A lysine on a loop of the target, a DUF2591 domain-containing protein from Xenorhabdus, stood out in this site: framework and CDR3 side chains of the starting nanobody converged on it. Nearby lay a hydrophobic patch and an exposed strand.

Target sequence: MKLKTSELTGQALDWAVAKSIGLPAIVTPFGNLIIKGMEDYTPSTDWAQCGQLIDTYLIELNNHVTSENEVEHWATCMDEYIYGSTALEAACRIVVHVKLGDEIEIPDELVEGV

Starting nanobody (VHH): DVQLVESGGGLVQAGGSLGLSCAASGTISRNAAMGWYRQAPGKQREMVATSFPLGLTSYADSAKGRFTISRDNAKNTVYLQMNSLKPEDTAVYYCNYYFAVSDYDEEDYWGQGTQVTVSS

Here is the predicted structure of the unmutated complex.
Amino acid sequence: MKLKTSELTGQALDWAVAKSIGLPAIVTPFGNLIIKGMEDYTPSTDWAQCGQLIDTYLIELNNHVTSENEVEHWATCMDEYIYGSTALEAACRIVVHVKLGDEIEIPDELVEGV
Amino acid sequence: DVQLVESGGGLVQAGGSLGLSCAASGTISRNAAMGWYRQAPGKQREMVATSFPLGLTSYADSAKGRFTISRDNAKNTVYLQMNSLKPEDTAVYYCNYYFAVSDYDEEDYWGQGTQVTVSS
């Protein structure tokens, strides 16, 4: 399924990050992301895993509290930016954006409601 | 095709150290994972340490703090430094090359194995 990078969440985003950095990620028939020799790869929710990306790609994390008292998050890298619902989501999305572009082919098994 | 040549196995006393080396040749992707697995008699093969792209590494709990994996991408070679060896580390150690050809398909190559024997 072709999806916009700015809309990636959850396991689809984690997979896209793995592909962006060259990890040997495989999708199981049950829709699980597996990387042989590694425990779960979930940089979109794991600060330690995402921290390596932030350091490697010199990602800037930004936020703002809106007039509705909601927090906006965005990340910048190489003069590009992207929003996310969390700082980690924004950071993961900007990695995918700068490495693979604005659209990516995601295995259907990793996309909710497919 | 990928060929793996292992070296460095042998007999060592408990508490000692041993270094393993594995050189890969053939059609090599820099995006492959390379690592070490071991199999003791009567046991299943288990991961010991794996080196991933971008300097990422993973270790089995039994190896943490004692073993160090390193990788020389220019030589397509992975190394395992094993310190503070125990008799329970006795096994055949296999080099592994693992690469995702697509989202659903992988290349999985193994070395011939090298025996590590730790005497008490």

All structures were modelled, and every gain, loss or tie was estimated by computation, not measured. Numbering is sequential along each chain, with no antibody scheme. Each round was built on and compared with the best design so far.

## Round 1: L54F

Binder Leu54, in CDR2, rested against the target's helical residues Ile21 and Tyr57. With phenylalanine there, the design was far inferior by the score. No reliable binding arrangement emerged, so contacts could not explain why one hydrophobic side chain failed to replace another in this setting.

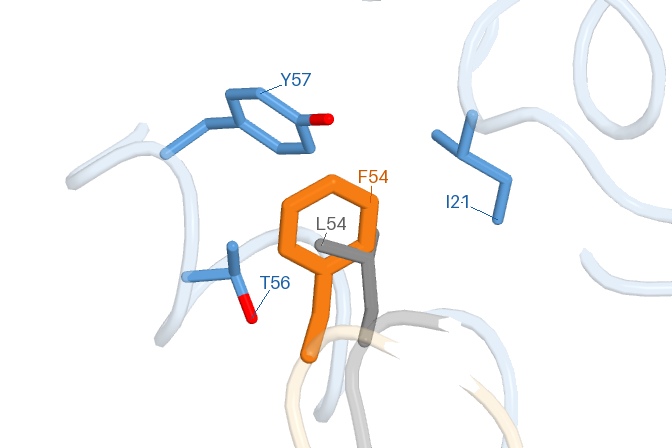
L54F beside target Ile21, Thr56 and Tyr57, with the old side chain gray, the new one orange and target residues blue. Dashes in these pictures mark polar contacts in a single prediction; the discussion ignores those that don't recur across predictions.

## Round 2: D103P/D108E

Both binder aspartates sat in CDR3. Asp103 touched target Trp15 and Pro107, formed a salt bridge with Lys19 and hydrogen-bonded backbone to backbone with Val27; Asp108 paired with target Lys36. The calculation strongly disfavored the double change and could not place the binder confidently. Proline lacks both the charge and the backbone NH, a plausible cause, though D108E may have contributed.

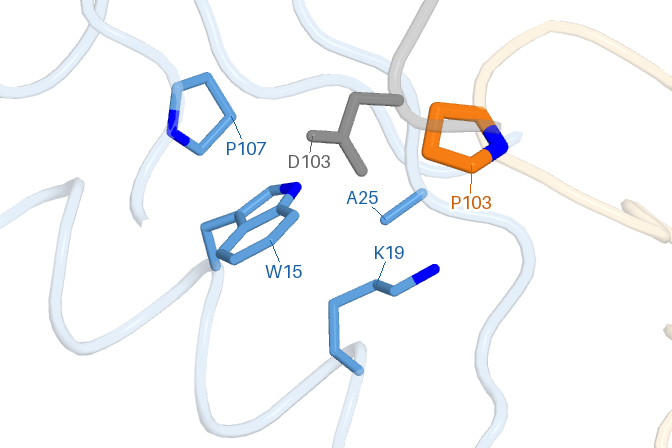
D103P with target Trp15, Lys19, Ala25 and Pro107.

## Round 3: Y104F

Binder Tyr104, in CDR3, lay against target Val27 and Glu109 and hydrogen-bonded to the latter. Without its hydroxyl, the modelled interface deteriorated sharply. Phe104 held no consistent contact, binder Tyr37 and Asn96 lost target Lys36, and the Asp103 backbone bond disappeared. The hydroxyl probably helped hold the whole loop in place.

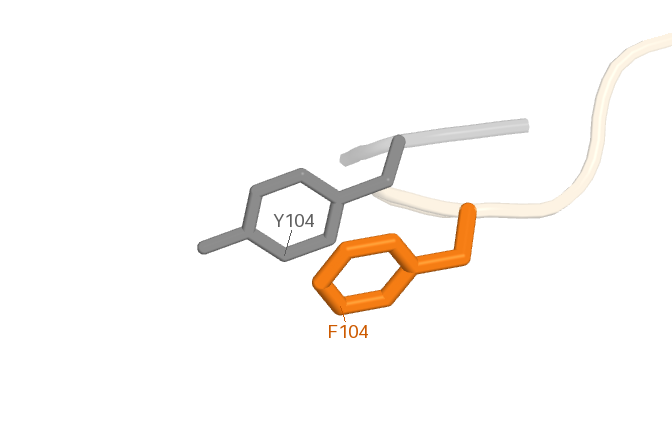
Y104F, with the old binder laid onto the new pose and no target residue near enough to draw.

## Round 4: Y98F/A100V

In CDR3, binder Tyr98 touched target Pro24 and Lys36, and Ala100 touched Pro24 and Ile26. The variant was expected to be a much weaker binder. Phe98 added Ile26 while Val100 gave it up, and despite some gains elsewhere, binder Asn31, Tyr37 and Leu56 lost contacts. The missing hydroxyl or the added bulk may have shifted the fit.

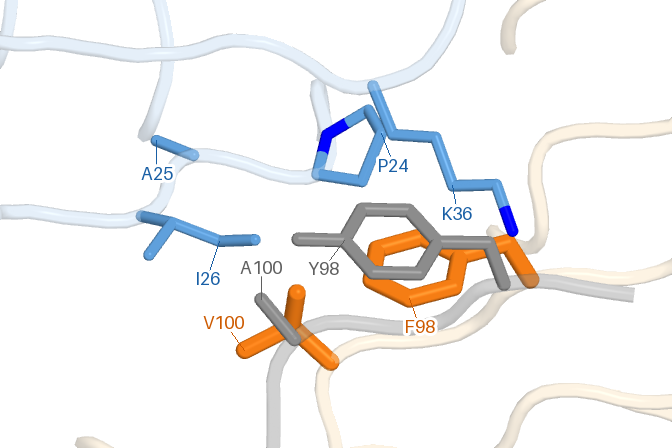
Y98F/A100V with target Pro24, Ala25, Ile26 and Lys36.

## Round 5: A33R/D108I

Binder Ala33, in CDR1, only grazed target Pro24, while Asp108 formed a salt bridge with target Lys36. This pair scored as far inferior, and its placement was uncertain. Adding a positive charge and removing a negative one near a lysine was probably unfavorable, but neither change was isolated.

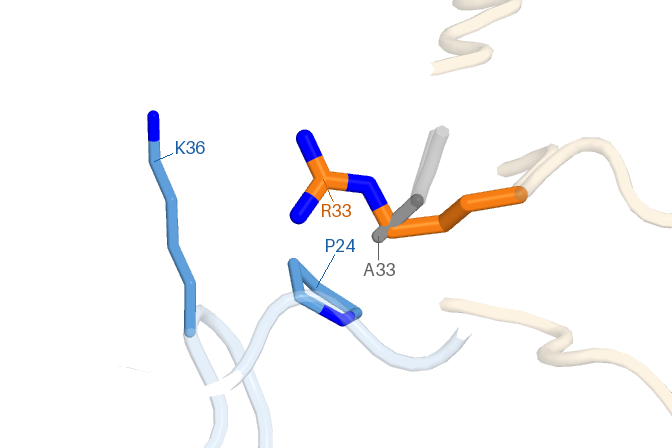
A33R with target Pro24 and Lys36.

## Round 6: F52A/L56Y

In CDR2, binder Phe52 covered target Leu23, Ile35, Gly37 and Met38, and binder Leu56 met target Leu23 and Gln52. The calculation disfavored the result heavily and found no dependable pose. Alanine may have left a hole, tyrosine may have crowded its neighbors, or both.

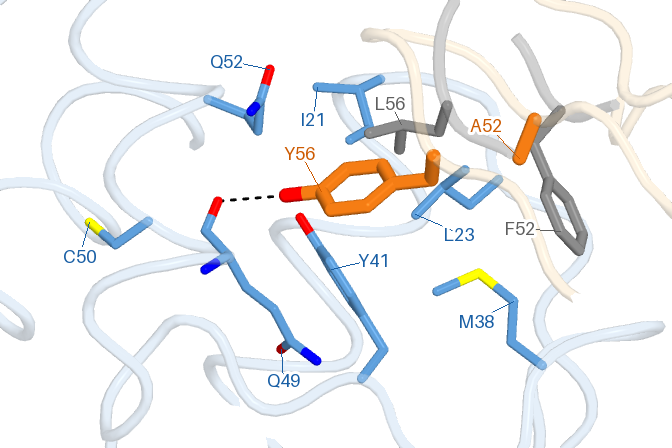
F52A/L56Y with target Ile21, Leu23, Met38, Tyr41 and Gln52.

## Round 7: F52Y/F99Y

Hydroxyls were added to binder Phe52, which lay over target Leu23, Ile35, Gly37 and Met38, and to Phe99 in CDR3, which merely brushed target Pro24. The modelled interface improved, and both changes were carried forward.

Tyr52 kept Ile35 and Met38, gave up Leu23, and hydrogen-bonded to the target backbone at Lys36, Gly37 and Met38. Binder Met47 also reached Gly37, while Tyr99 stayed peripheral. An exposed loop backbone suits a ring tipped with a hydroxyl, so Tyr52 was the likelier contributor, although it was not tested alone.

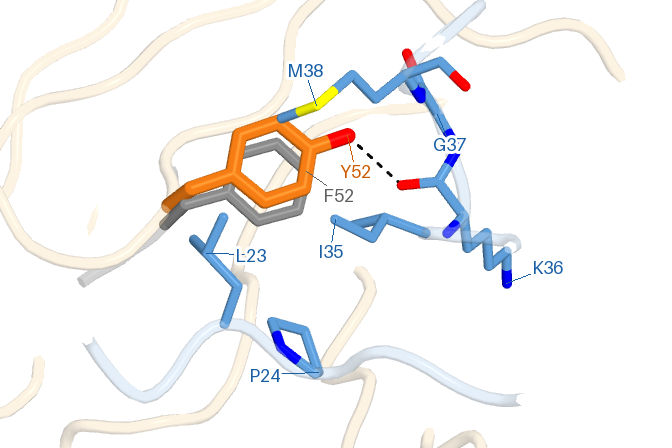
F52Y with target Leu23, Pro24, Ile35, Lys36, Gly37 and Met38.

## Round 8: S58T/Y104E

Binder Ser58, in CDR2, hydrogen-bonded to the backbone of target Gly37, and Tyr104 engaged target Val27 and Glu109. Much weaker binding was predicted, with no trustworthy pose. The new glutamate may have repelled Glu109 as well as losing the ring; the threonine's effect could not be separated.

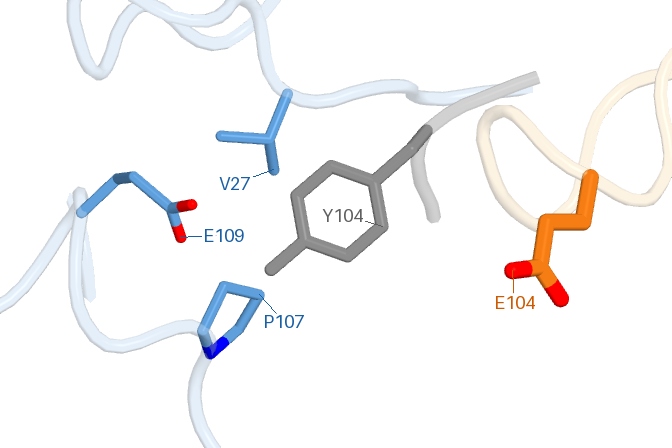
Y104E with target Val27, Pro107 and Glu109, the variant laid onto the earlier design's pose.

## Round 9: L54V/D103F

Binder Leu54 touched target Ile21 and Tyr57, and Asp103 bridged to target Lys19 beside Trp15. By the score, the variant was far inferior, and the model did not settle on a complex. Valine has less reach and phenylalanine cannot pair with a lysine, so either could have been responsible.

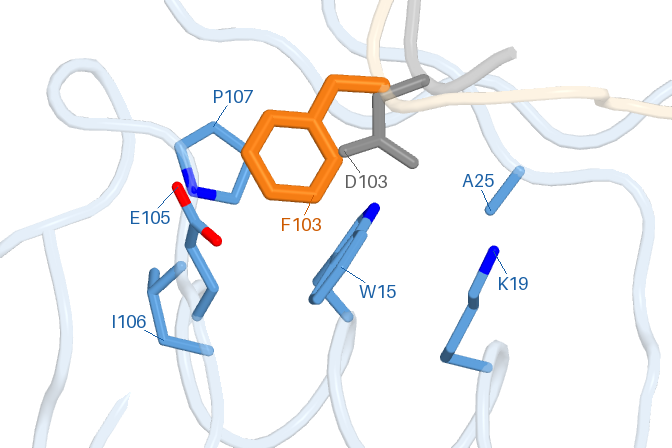
D103F with target Trp15, Lys19, Ala25 and Pro107.

## Round 10: D103E

This change kept the charge that binder Asp103 offered target Lys19 but lengthened the side chain by one carbon. The modelled interface deteriorated greatly. Glu103 only skimmed the target from Ile26 to Pro29. Binder Ala100 picked up Ile26, but Tyr104 lost its Val27 contact and Glu109 hydrogen bond, and Tyr37 left Lys36. The site apparently required aspartate's short reach as well as its charge.

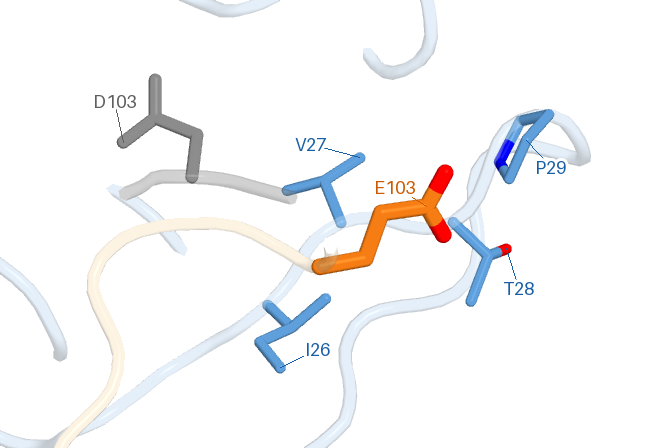
D103E with target Ile26, Val27, Thr28 and Pro29, the old binder laid onto the new pose.

## Round 11: P53I/Y104Q

Binder Pro53, in CDR2, leaned on target Leu23, while Tyr104 spanned target Val27 and Glu109. The pair was strongly disfavored by the calculation, leaving the docking unresolved. Glutamine can hydrogen-bond but has no ring, and losing proline may have loosened CDR2.

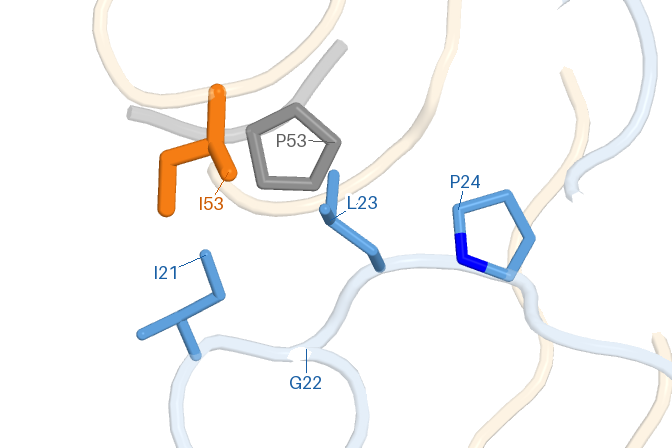
P53I with target Ile21, Gly22, Leu23 and Pro24.

## Round 12: D103L/Y104F

Binder Asp103 and Tyr104 made polar bonds to target Lys19 and Glu109, respectively. With both made nonpolar, the design was expected to be a far weaker binder and had no credible pose. Y104F alone had already been costly, and leucine presumably left Lys19 without a partner.

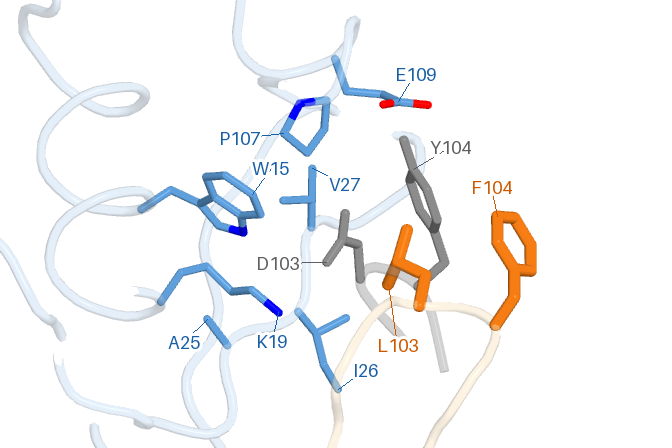
D103L/Y104F with target Trp15, Lys19, Val27, Pro107 and Glu109.

## Round 13: L54F/L56I

Binder Leu54 contacted target Ile21 and Tyr57, and binder Leu56 contacted target Leu23 and Gln52. The combination was superior by the score and became the best design so far.

Phe54 spread across target Ile21, Gln52, Leu53, Thr56 and Tyr57, and its backbone hydrogen-bonded to Gln52. Ile56 kept only Leu23, and binder Tyr52 gained target Pro24. The same phenylalanine had fared badly in round 1, so context mattered. Isoleucine may have made room near Gln52, or the tyrosines from round 7 may have helped seat the binder.

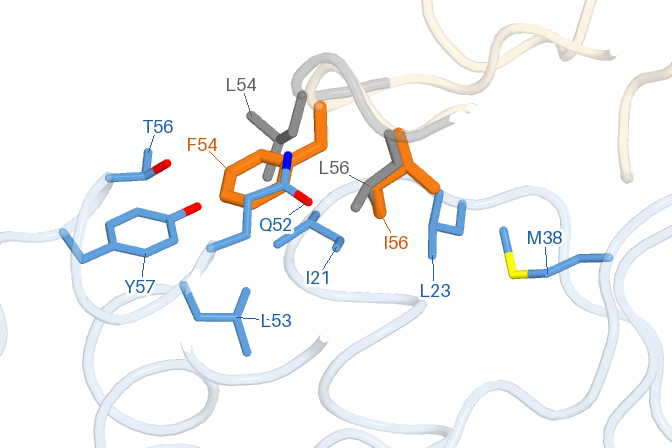
L54F/L56I with target Ile21, Leu23, Gln52, Leu53, Thr56 and Tyr57.

## Round 14: A100T

Binder Ala100 sat against target Pro24. Threonine was disfavored by a wide margin, and no convincing complex was obtained. Together with the valine of round 4, this suggested that a branched side chain did not fit here.

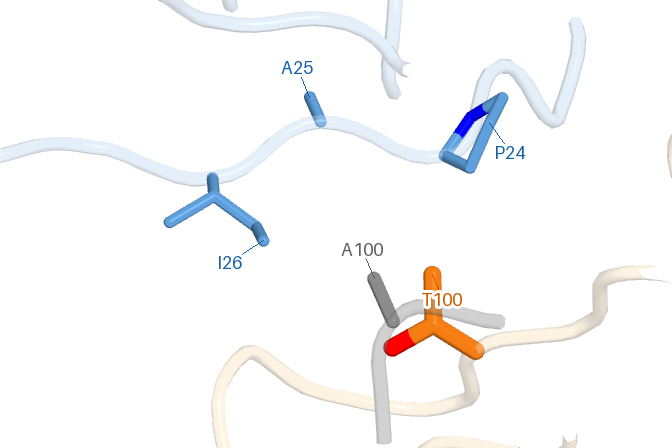
A100T with target Pro24, Ala25 and Ile26.

## Round 15: N96D

Binder Asn96, at the base of CDR3, hydrogen-bonded to target Lys36. The aspartate variant was expected to be a stronger binder and was kept. The hydrogen bond became a salt bridge, probably because a side chain of nearly identical shape could add a complementary charge without disturbing its neighbors.

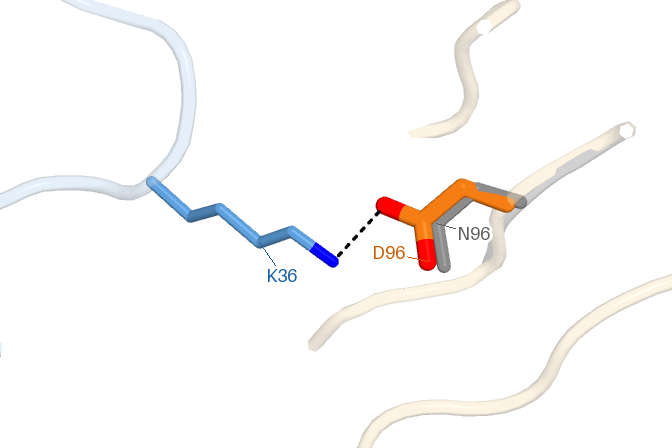
N96D with target Lys36.

## Round 16: I56L/D108E

Binder Ile56 touched target Leu23, and Asp108 lay against target Lys36 in a salt bridge. The modelled interface deteriorated badly. Leu56 regained target Gln52 and Glu108 kept the bridge, but binder Phe54 lost its backbone bond to Gln52, and Asp103 lost target Trp15 and Lys19. Leucine may have competed with Phe54, echoing round 1, while the longer acid may have displaced CDR3.

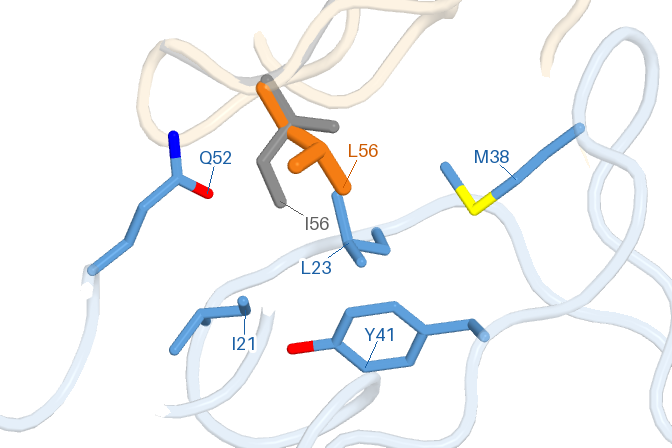
I56L with target Ile21, Leu23, Met38, Tyr41 and Gln52.

## Round 17: D105E

Binder Asp105, in CDR3, had only glancing contact with target Ile26. Glutamate was about level by the score and was not adopted. It stayed equally marginal, which probably explained why extra length mattered so little.

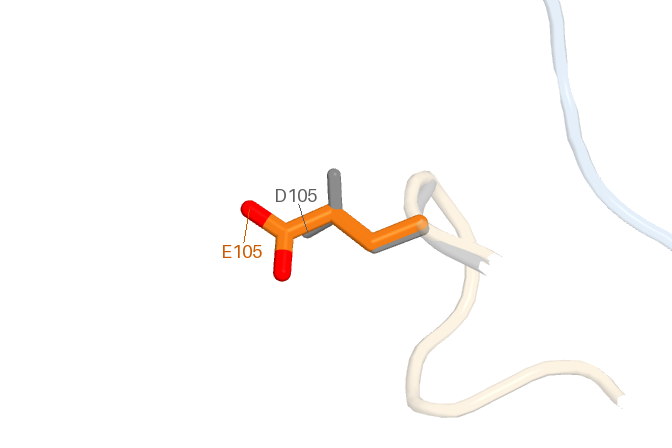
D105E, with no target residue close enough to draw.

## Round 18: Y52R/Y98W

Binder Tyr52 touched target Pro24, Ile35 and Met38 and bonded to the backbone from Lys36 to Met38; Tyr98 touched target Pro24 and Lys36. The calculation strongly disfavored replacing them. Trp98 additionally reached target Ala25, Ile26 and Ile35, and Arg52 lay along Leu23, Ile35 and Met38. However, the backbone bonds at position 52 vanished, as did the bond from binder Phe54 to target Gln52. Wider contact apparently could not repay those losses.

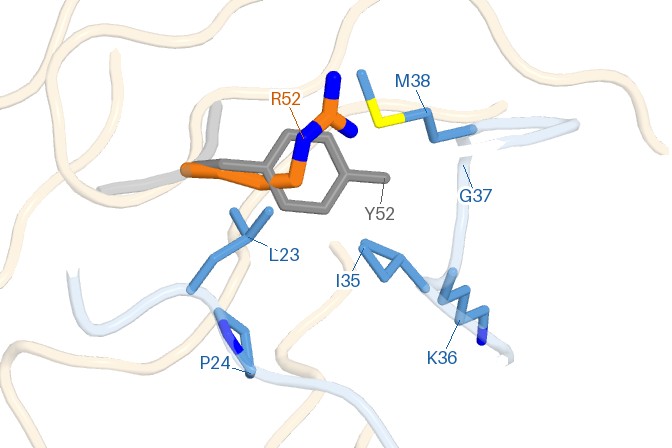
Y52R with target Leu23, Pro24, Ile35, Lys36, Gly37 and Met38.

## Round 19: D105Q

This change removed the charge from binder Asp105, at the fringe of target Ile26. Predicted binding was essentially unchanged, and aspartate stayed. Gln105 likewise scarcely met Ile26, suggesting that the charge contributed little.

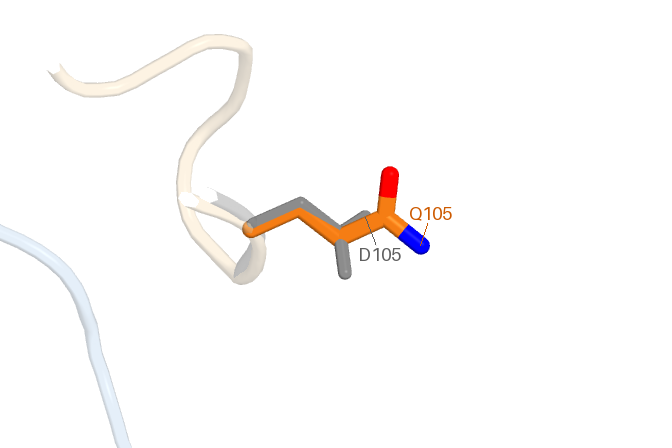
D105Q, with no target residue within drawing range.

## The resulting design

The overall best came from round 15 and carried F52Y/L54F/L56I/N96D/F99Y. It was far superior to the start by the score, with a confidently predicted interface.

Final sequence: DVQLVESGGGLVQAGGSLGLSCAASGTISRNAAMGWYRQAPGKQREMVATSYPFGITSYADSAKGRFTISRDNAKNTVYLQMNSLKPEDTAVYYCDYYYAVSDYDEEDYWGQGTQVTVSS

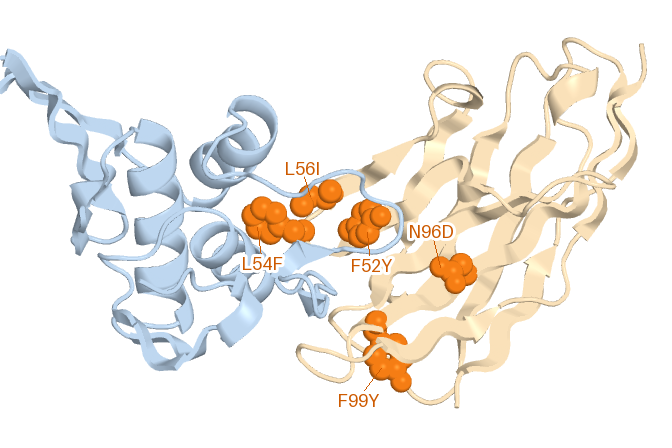
The whole final complex, with the target pale blue, the binder pale orange and side chains that differ from the start as orange spheres.

## What the target wants from a binder

Around target Lys36, the predictions favored short acids at binder positions 96 and 108, with Tyr37, Tyr98 and Trp110 lying against the lysine. The adjoining target backbone was best served by the hydroxyl-bearing side chains of binder Tyr52 and Ser58. On the helical patch around target Ile21 and Tyr57, they favored phenylalanine at binder position 54, but only in designs that also had Ile56 and the added tyrosines.

At the CDR3 tip, they favored Asp103 for target Lys19 and the Val27 backbone, and Tyr104 for target Glu109. Binder position 100 did best as alanine, whereas position 105 tolerated glutamate and glutamine.

The calculations argued against lengthening Asp103, removing the Tyr104 hydroxyl or branching Ala100. Less certainly, since the evidence came from paired changes, they discouraged altering Asp108, placing positive charge near target Lys36, or trading the backbone bonds of binder Tyr52 for broader contact.